# Side-chain edits at an antibody interface with Gar1

The target is Gar1, an H/ACA RNA-protein complex protein from a Thermoprotei archaeon: MVFCRSFLSGVDLIRLGYFIHWTPSKKILVKMTMKKLPRLGVRVINSSGRVVGKVVDVIGPVKSPYAVVKPVRRNIDLKTYEELYIKPYFRRERK

The starting design is an antibody Fv: VH: EVQLQQSGGELAKPGASVKMSCKSSGYTPKNIVIHWAKQAAGAGLEWIGYIFIEVADAAYNAAFKGKATLAADKSSSTAYMAAAALTSEDSAVYYCARFDRYALEYWGQGTTLTVSS VL: DVLMTQAPLTLPVSLGDQASISCRSSQALGNGDGNIKLEWYLQKPGQSPALLIYKGSNRASGVPDRFSGSGSGTDFTLKISRVEAEDLGVYYCFQSYGGSLTFGGGTKLEIK

The two are predicted to dock like this:
């Protein structure tokens, strides 16, 4: 699998999924498309390379998971079904 | 450019099942989301649910859980809606619509389902 | 679920009149970020619905400037400054905030 170069740290990004809506508690809800579960606390990046938040939970059925993302601020502009990304867990030396 | 072509009208007996289709053509991003709506004769629009074509994963209006089943074929950019245990209350025009950036920008022509009495 | 209430159900007008259609939601449709999850659709007789307004106030491509959407919080309005014959049909508001999506009941714009 080939990933585009990241705007951050020069590593490839992994697509987390699609933004669907805000939760009642004002978190970003993401329909996940990646097969592995993301680590909690991983930074979430939009298609423009900007950090929008961090993963704080994964919910829903095993076959249809959703990621819950705590936003970096309350008024982040997110388009419905926008793709969101995380970077893989690599230390600088491993590249 | 983007067009949604729905399958032809259906005539069904009570208790039967139906499966209708909605093919998206034109610009084909990975993230095609198809919404479905019902409009009974003389009635307003009711939202049924949507499906992400890429992952074939759907969300439903609670009122249509158990009645409608959404499916997708990624290779043909086609969404499907099936309905079972049909009654006369299921007679309606069924629309598909494709989300684009902010709203349901593209609509199919509708599929008329008639369930005989 | 978010309840969407439209008024009036039927709006008789003369050509050239101003028309005003109300849509009220049971909860706010945005977070104060300008991304209001409210749309307006027109269904002309015998046609599929077509998008008029997105994000509460933005006109879709090809929609004449006599159409304007406004409102915030839970109260939204569609105005037509000078009704033309091609504007006749049923107008629906639609919300996509949260996990439940709902249409308003519709407002039929018709000639007196």
């Amino acid at each position: 699998m080939v990933f585009c170069r990241s705007f951050l740290s020069g590593v490839d990004l992994i697509r987390l999924g699609y933004f669907i809506h805000w939760t009642p508690s004002k978190k970003i809800l993401v329909k996940m498309t990646m097969k592995k579960l993301p680590r909690l606390g991983v930074r979430v990046i939009n298609s423009s390379g900007r950090v929008v938040g961090k993963v704080v939970d994964v919910i829903g059925p095993v076959k249809s998971p959703y990621a819950v993302v705590k936003p970096v601020r309350r008024n982040i502009d997110l388009k419905t079904y926008e793709e969101l990304y995380i970077k893989p867990y690599f230390r600088r030396e491993r590249k | 450019e983007v067009q949604l072509q729905q399958s032809g009208g259906e005539l069904a007996k009570p208790g039967a099942s139906v499966k209708m289709s909605c093919k998206s053509s034109g610009y084909t991003p990975k993230n095609i989301v198809i919404h479905w709506a019902k409009q009974a004769a003389g009635a307003g629009l009711e939202w049924i649910g949507y499906i992400f074509i890429e992952v074939a994963d759907a969300a439903y209006n609670a009122a249509f859980k158990g009645k409608a089943t959404l499916a997708a074929d990624k290779s043909s950019s086609t969404a499907y809606m099936a309905a079972a245990a049909l009654t006369s209350e299921d007679s309606a025009v069924y629309y598909c619509a494709r989300f684009d950036r902010y709203a349901l920008e593209y609509w199919g022509q509708g599929t008329t389902l008639t369930v005989s009495s | 679920d978010v309840l969407m209430t439209q008024a009036p159900l039927t709006l008789p007008v003369s050509l050239g009149d101003q028309a005003s259609i109300s849509c009220r939601s049971s909860q706010a449709l945005g977070n104060g970020d300008g991304n209001i999850k409210l749309e307006w659709y027109l269904q002309k007789p015998g046609q599929s619905p077509a998008l008029l307004i997105y994000k509460g106030s933005n006109r879709a491509s090809g929609v004449p400037d006599r159409f304007s959407g406004s409102g915030s919080g839970t109260d939204f309005t569609l105005k037509i400054s000078r009704v033309e014959a091609e504007d006749l049909g049923v107008y629906y508001c639609f919300q996509s905030y949260g996990g439940s999506l709902t249409f308003g009941g519709g407002t039929k714009l018709e000639i007196k």

The site on Gar1 combines strand residues, including R15, Y18 to T23, K31, Y66 and Y81, with loop residues such as S64 and D77 to T80. It offers aromatic rings to pack against, with charged side chains nearby. Every structure and binding outcome described here is computed rather than measured.

Binder residues carry the prefix VH or VL, and residues without a prefix belong to Gar1. Numbering is sequential along each chain and follows no antibody scheme. Each round makes one edit to the template, the best design so far, and is compared with it.

## Round 1: VH F52M

VH F52M, in CDR-H2, is predicted to bind better than the starting design. The phenylalanine lies against target Y18, I20, K31 and Y81, and methionine keeps all of these but K31. VH Y50 now reaches Y81, while VH N31 loses its hydrogen bond to the Y81 backbone. A flexible hydrophobic chain may fit between the target's rings more easily than a rigid ring does. This design becomes the template.

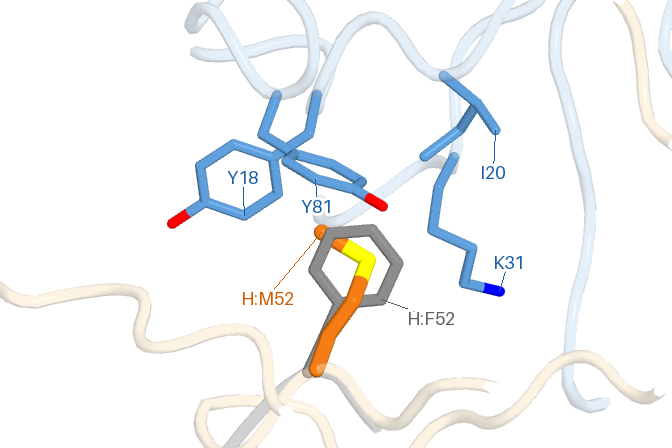
VH F52M with target Y18, I20, K31 and Y81; in the close-ups the old side chain is gray, the new one orange and the target's residues blue. Each close-up shows one of several predicted models, with close polar atoms joined by dashes; a bond that most other predictions lack is treated as absent in the text.

## Round 2: VH Y50L

The calculation strongly disfavors VH Y50L, also in CDR-H2. The tyrosine rests against target Y81, and with leucine the complex cannot be placed reliably, so there are no new contacts to interpret. Leucine may lack the reach and flat face that this position needs. VH Y50 stays.

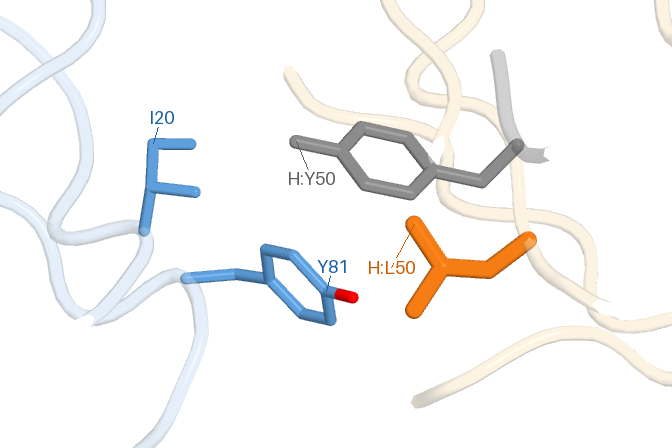
VH Y50L with target I20 and Y81.

## Round 3: VL G98S

Predicted affinity is lower with VL G98S, in CDR-L3. Glycine only grazes target H21 and W22, and serine grazes H21 alone. In the other chain, VH Y50 loses Y81 and VH M52 loses I20. Even a small side chain here may shift how the Fv sits, and the edit is dropped.

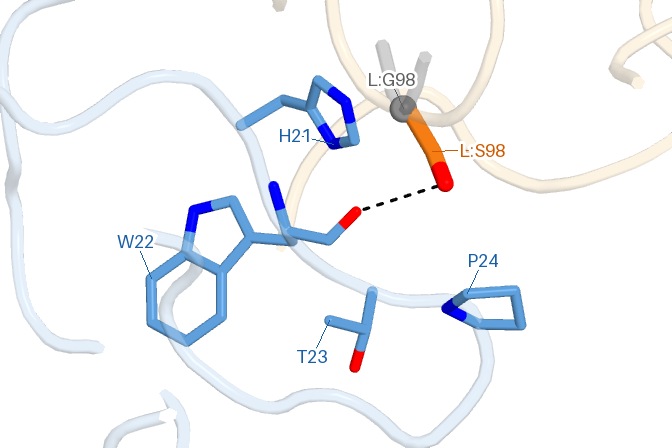
VL G98S with target H21, W22, T23 and P24.

## Round 4: VH F99H

VH F99H, in CDR-H3, is predicted to be harmless but no improvement. Histidine lies against target T80 and Y81 just as phenylalanine does, and VL K37 gains a hydrogen bond to the L78 backbone. A flat ring seems sufficient here, even a more polar one. The template keeps phenylalanine.

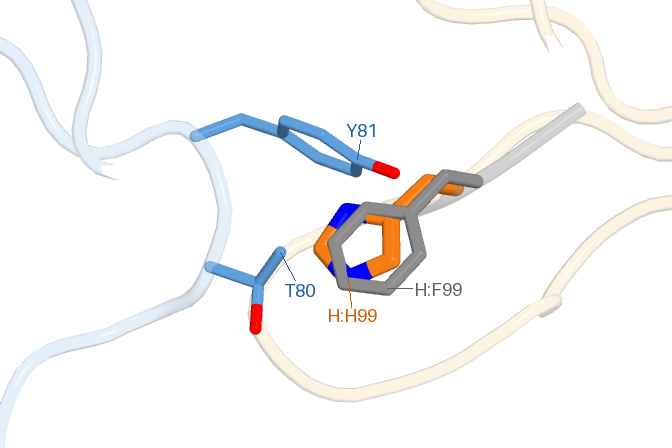
VH F99H with target T80 and Y81.

## Round 5: VL G98V

VL G98V is inferior by the score. Where glycine merely brushes the target, valine presses against T23 and P24, and VL Y97 forms a backbone hydrogen bond with W22. As with serine, however, VH Y50 loses Y81 and VH M52 loses I20. The local gain apparently fails to offset the disturbance elsewhere, so glycine remains.

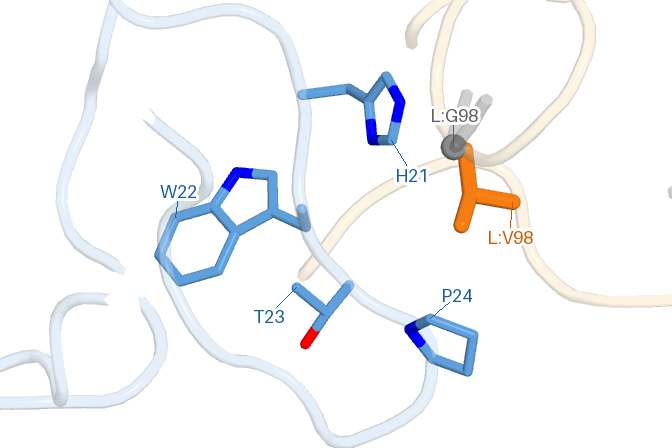
VL G98V with target H21, W22, T23 and P24.

## Round 6: VH M52L

With VH M52L, the design is predicted to bind worse. Methionine spans target Y18, I20 and Y81, whereas leucine meets only Y18. VL N31 also loses its hydrogen bond to K26, although VL K37 gains one to the L78 backbone. Both side chains are hydrophobic, so methionine's longer, unbranched shape is the likely advantage. It is retained.

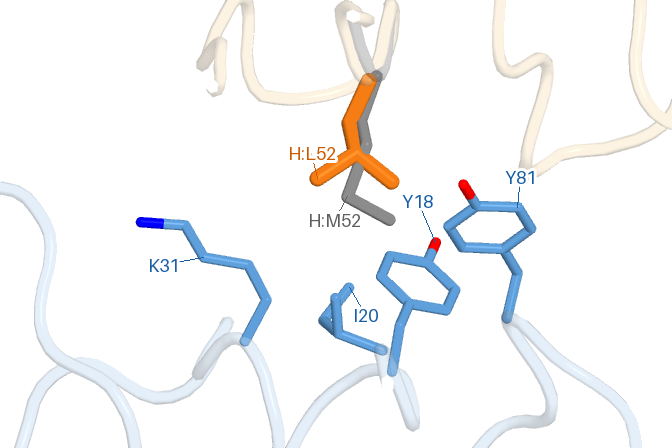
VH M52L with target Y18, I20, K31 and Y81.

## Round 7: VH E54D

VH E54D, in CDR-H2, is disfavored by the calculation. Aspartate preserves the salt bridge to target R15 and the hydrogen bond to Y18, but gives up glutamate's packing against Y18. Glutamate's extra methylene probably lets the acid reach its partners more comfortably. The template is unchanged.

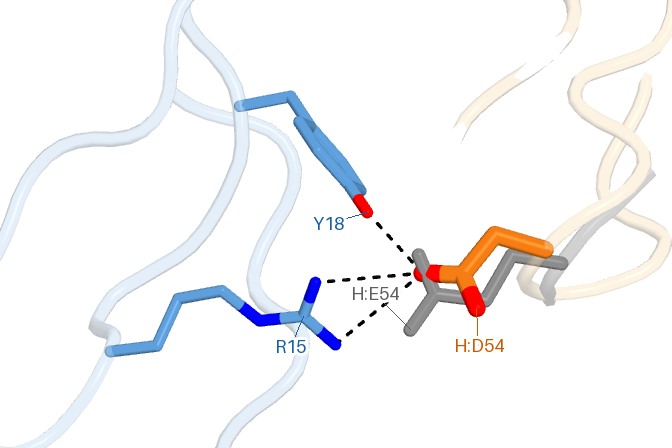
VH E54D with target R15 and Y18.

## Round 8: VH Y102I

Predicted affinity falls with VH Y102I, in CDR-H3. The tyrosine lies against target K79, while isoleucine makes no lasting contact with Gar1. The VL changes seen in round 6 recur. A broad ring can cover the hydrocarbon stem of a lysine, which the shorter isoleucine presumably cannot reach. Tyrosine stays.

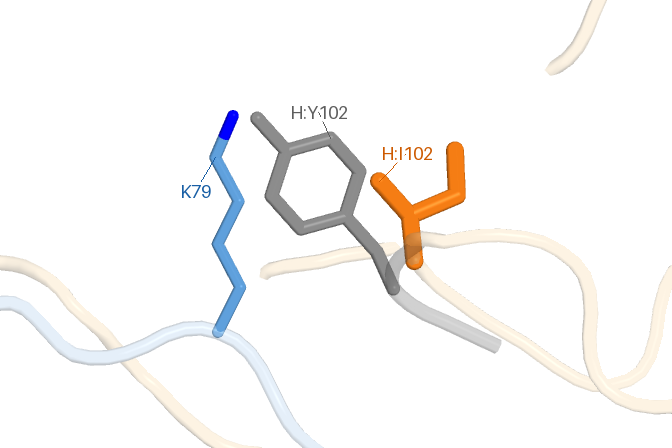
VH Y102I with target K79.

## Round 9: VH N31I

VH N31I, in CDR-H1, is predicted to be very harmful. Asparagine sits against target Y18, and with isoleucine no dependable binding arrangement emerges. The position may need a compact polar group or may exclude a branch so near the backbone, but the contacts cannot decide between these. The edit is discarded.

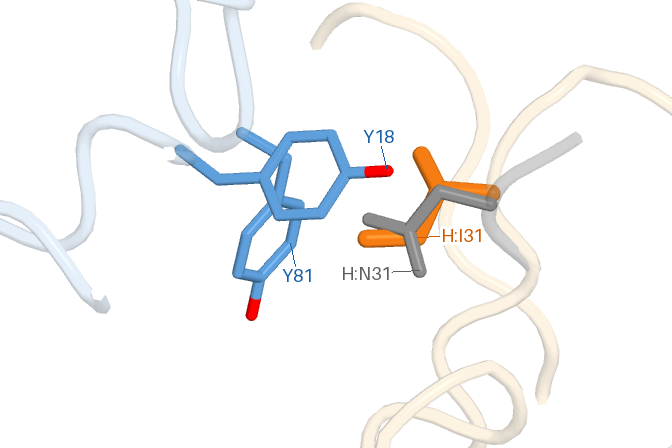
VH N31I with target Y18 and Y81.

## Round 10: VH R101K

VH R101K, in CDR-H3, leaves predicted affinity about the same. Arginine and lysine both only skim target K79 and T80, and VL N35 picks up a hydrogen bond to the L78 backbone. Exchanging positive side chains at the fringe of the interface seems to matter little. The template keeps arginine.

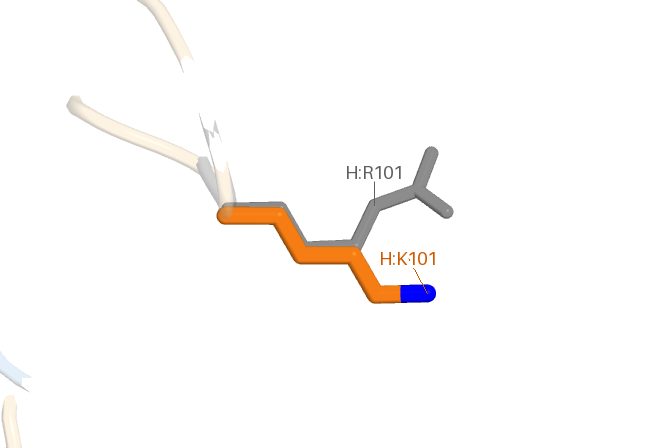
VH R101K, with no target residue close enough to be drawn.

## Round 11: VH E54V

The design with VH E54V is predicted to bind far worse. Valine can supply neither glutamate's salt bridge to target R15 nor its hydrogen bond to Y18, and the modelled complex becomes too uncertain to read. Together with round 7, this suggests that the acidic group matters most and its reach second. Glutamate remains.

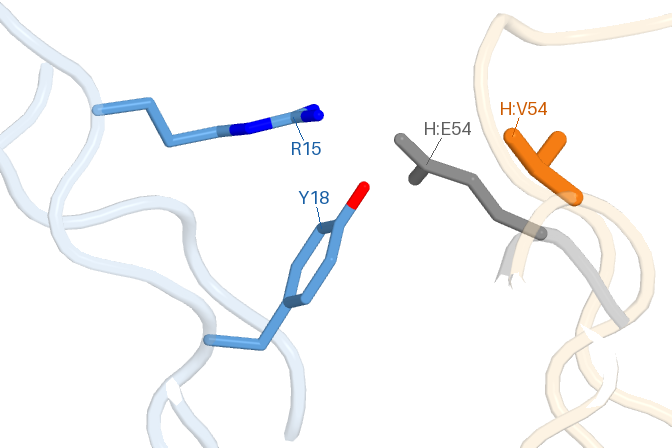
VH E54V with target R15 and Y18.

## Round 12: VH K30E

VH K30E, in CDR-H1, is inferior to the template by the score. It removes a positive charge close to target R15, but glutamate hardly meets the arginine and forms no salt bridge. VL N35 and VL K37 gain hydrogen bonds to the L78 backbone, while VL D33 approaches the similarly charged D77. That repulsion may contribute, though the contacts give no clear explanation. Lysine is kept.

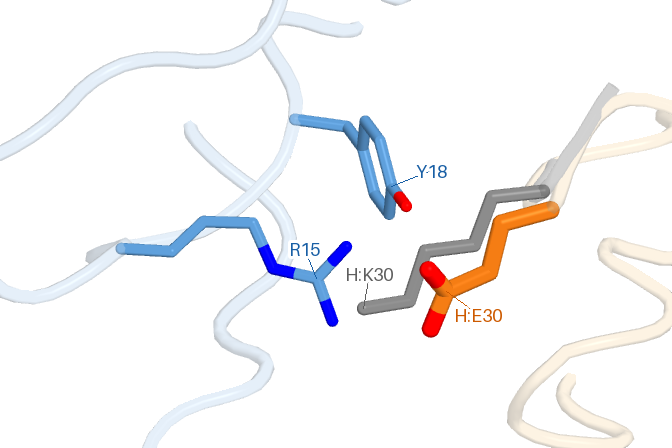
VH K30E with target R15 and Y18.

## Round 13: VL K37Y

The calculation favors VL K37Y, in CDR-L1. In the template, lysine only brushes target L78 and T80. Tyrosine settles against F19 and W22 and hydrogen-bonds to W22 and the L78 backbone. Its ring suits the aromatic surface, and its hydroxyl suits the polar groups alongside, which plausibly explains the gain.

Further hydrogen bonds join VH D57 to Y66, VL N35 to the L78 backbone, and the VL Y97 backbone to that of W22. VH Y50 loses contact with Y81, and VL D33 with N75. The edit joins VH F52M in the template.

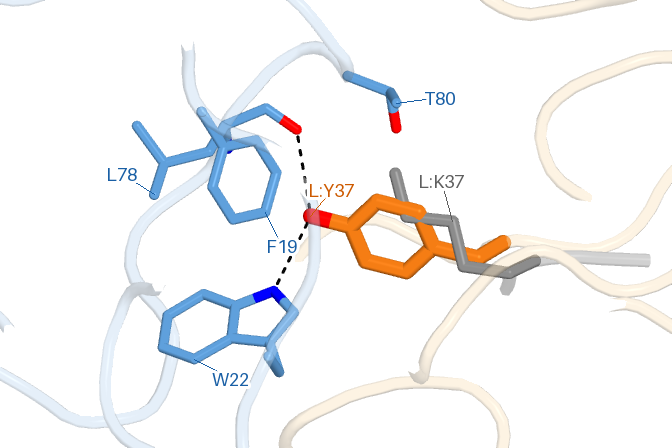
VL K37Y with target F19, W22, L78 and T80.

## Round 14: VH H35W

VH H35W is predicted to be harmful. This CDR-H1 histidine hydrogen-bonds to target Y81, and tryptophan both bonds to it and packs against it. VL K55 gains a salt bridge to D77, but VH E54 loses its packing on Y18 and VH D57 its hydrogen bond to Y66. The larger ring may displace CDR-H2, so histidine stays.

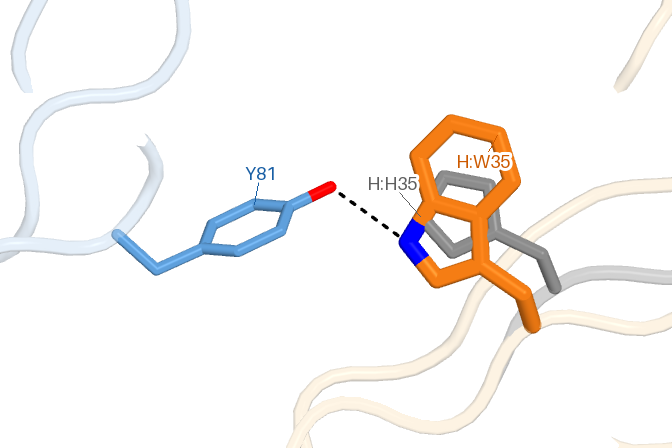
VH H35W with target Y81.

## Round 15: VH D57F

Predicted affinity is higher with VH D57F, in CDR-H2. Aspartate lies against target K31 and hydrogen-bonds to S64 and Y66. Phenylalanine gives up those bonds and packs against both K31 and Y66. Covering a lysine stem and an aromatic ring may be worth more than polar bonds for which water competes.

VH Y50 and VH M52 regain Y81, while VH M52 leaves K31. VH E54 loses its packing on Y18 and comes near the similarly charged E83. The edit is carried into the template.

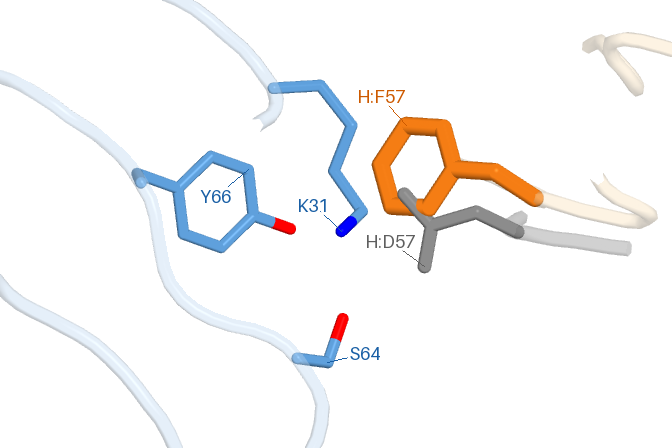
VH D57F with target K31, S64 and Y66.

## Round 16: VL G99D

The calculation disfavors VL G99D, in CDR-L3. The glycine backbone hydrogen-bonds to target H21, whereas aspartate only packs against that residue. VL Y37 and VL N35 lose their bonds to the L78 backbone, the latter switching to the I76 backbone, and VL Y97 loses its backbone bond to W22. The added side chain appears to unsettle the VL hydrogen-bond network. Glycine is retained.

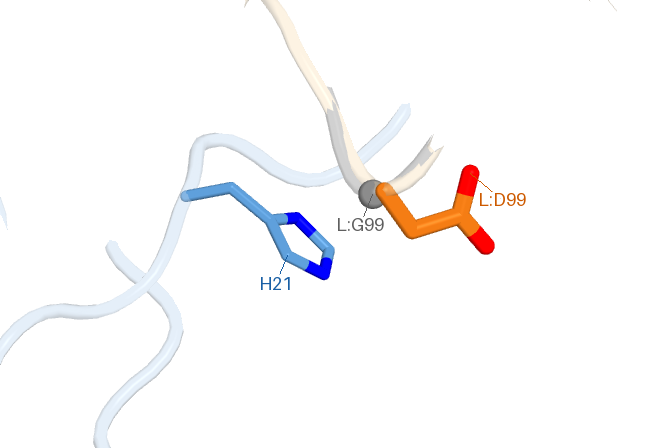
VL G99D with target H21.

## Round 17: VH Y50W

VH Y50W is predicted to bind worse. Tryptophan keeps tyrosine's packing on target Y81, adds a hydrogen bond to it and also reaches I20. These contacts do not explain the decline. With leucine faring poorly too, tyrosine may simply be the best fit of those tried, and it stays.

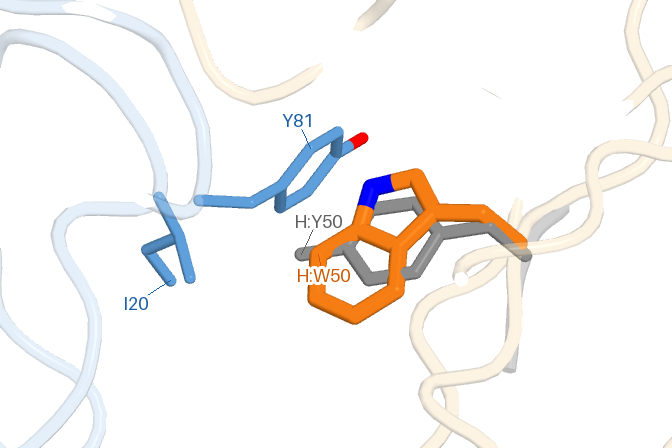
VH Y50W with target I20 and Y81.

## Round 18: VL G98R

VL G98R lowers predicted affinity. Arginine trades glycine's glancing contact with target H21 and W22 for packing on P24, and the template's salt bridge between VL K55 and D77 disappears. Serine, valine and arginine differ widely in chemistry, so their shared outcome suggests that this loop needs glycine's small size or backbone freedom. The edit is dropped.

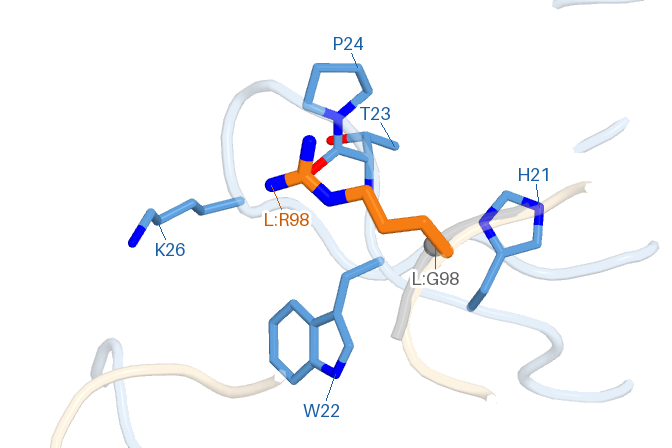
VL G98R with target H21, W22, T23, P24 and K26.

## The resulting design

The best design overall comes from round 15 and carries VH F52M, VL K37Y and VH D57F. It is predicted to bind far better than the starting design, and its interface is modelled with confidence.

Its sequence is: VH: EVQLQQSGGELAKPGASVKMSCKSSGYTPKNIVIHWAKQAAGAGLEWIGYIMIEVAFAAYNAAFKGKATLAADKSSSTAYMAAAALTSEDSAVYYCARFDRYALEYWGQGTTLTVSS VL: DVLMTQAPLTLPVSLGDQASISCRSSQALGNGDGNIYLEWYLQKPGQSPALLIYKGSNRASGVPDRFSGSGSGTDFTLKISRVEAEDLGVYYCFQSYGGSLTFGGGTKLEIK

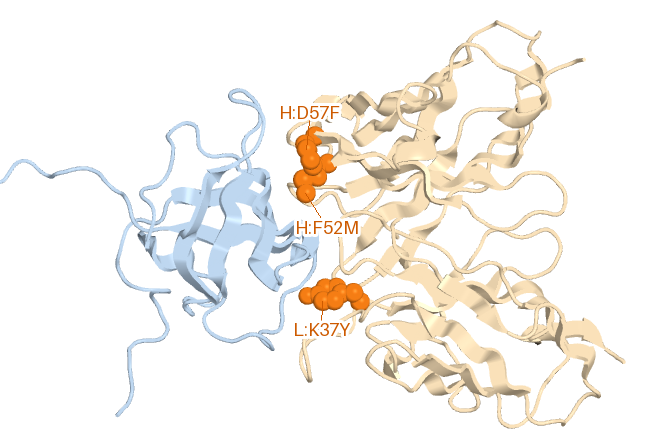
The whole final complex, with the target in pale blue, the binder in pale orange and the side chains that differ from the start as orange spheres.

## What Gar1 asks of a binder

The predictions favor well-fitted cover for the target's aromatic residues. Y81 is surrounded by VH V33, VH Y50, VH M52 and VH F99, with a hydrogen bond from VH H35. Flexible methionine is preferred at VH 52, where it also meets Y18, and either phenylalanine or histidine serves at VH 99. Rings are favored at VH 57, against K31 and Y66, and at VH 102, against K79. Tyrosine at VL 37 combines packing on F19 and W22 with hydrogen bonding.

Among polar positions, the calculations prefer glutamate at VH 54, for R15 and Y18, and asparagine at VH 31, beside Y18. Glycines at VL 98 and VL 99 seem to let CDR-L3 make its backbone bonds with H21 and W22 without disturbing other contacts.

The predictions argue most strongly against replacing VH N31, VH Y50 or VH E54 with the branched aliphatic residues tried there. They also disfavor tryptophan at VH 35 or VH 50, charge reversal at VH 30, and added side chains at the CDR-L3 glycines. Extra contacts often accompany lower predicted affinity on this target, so each edit has to be judged by its effect on the whole interface.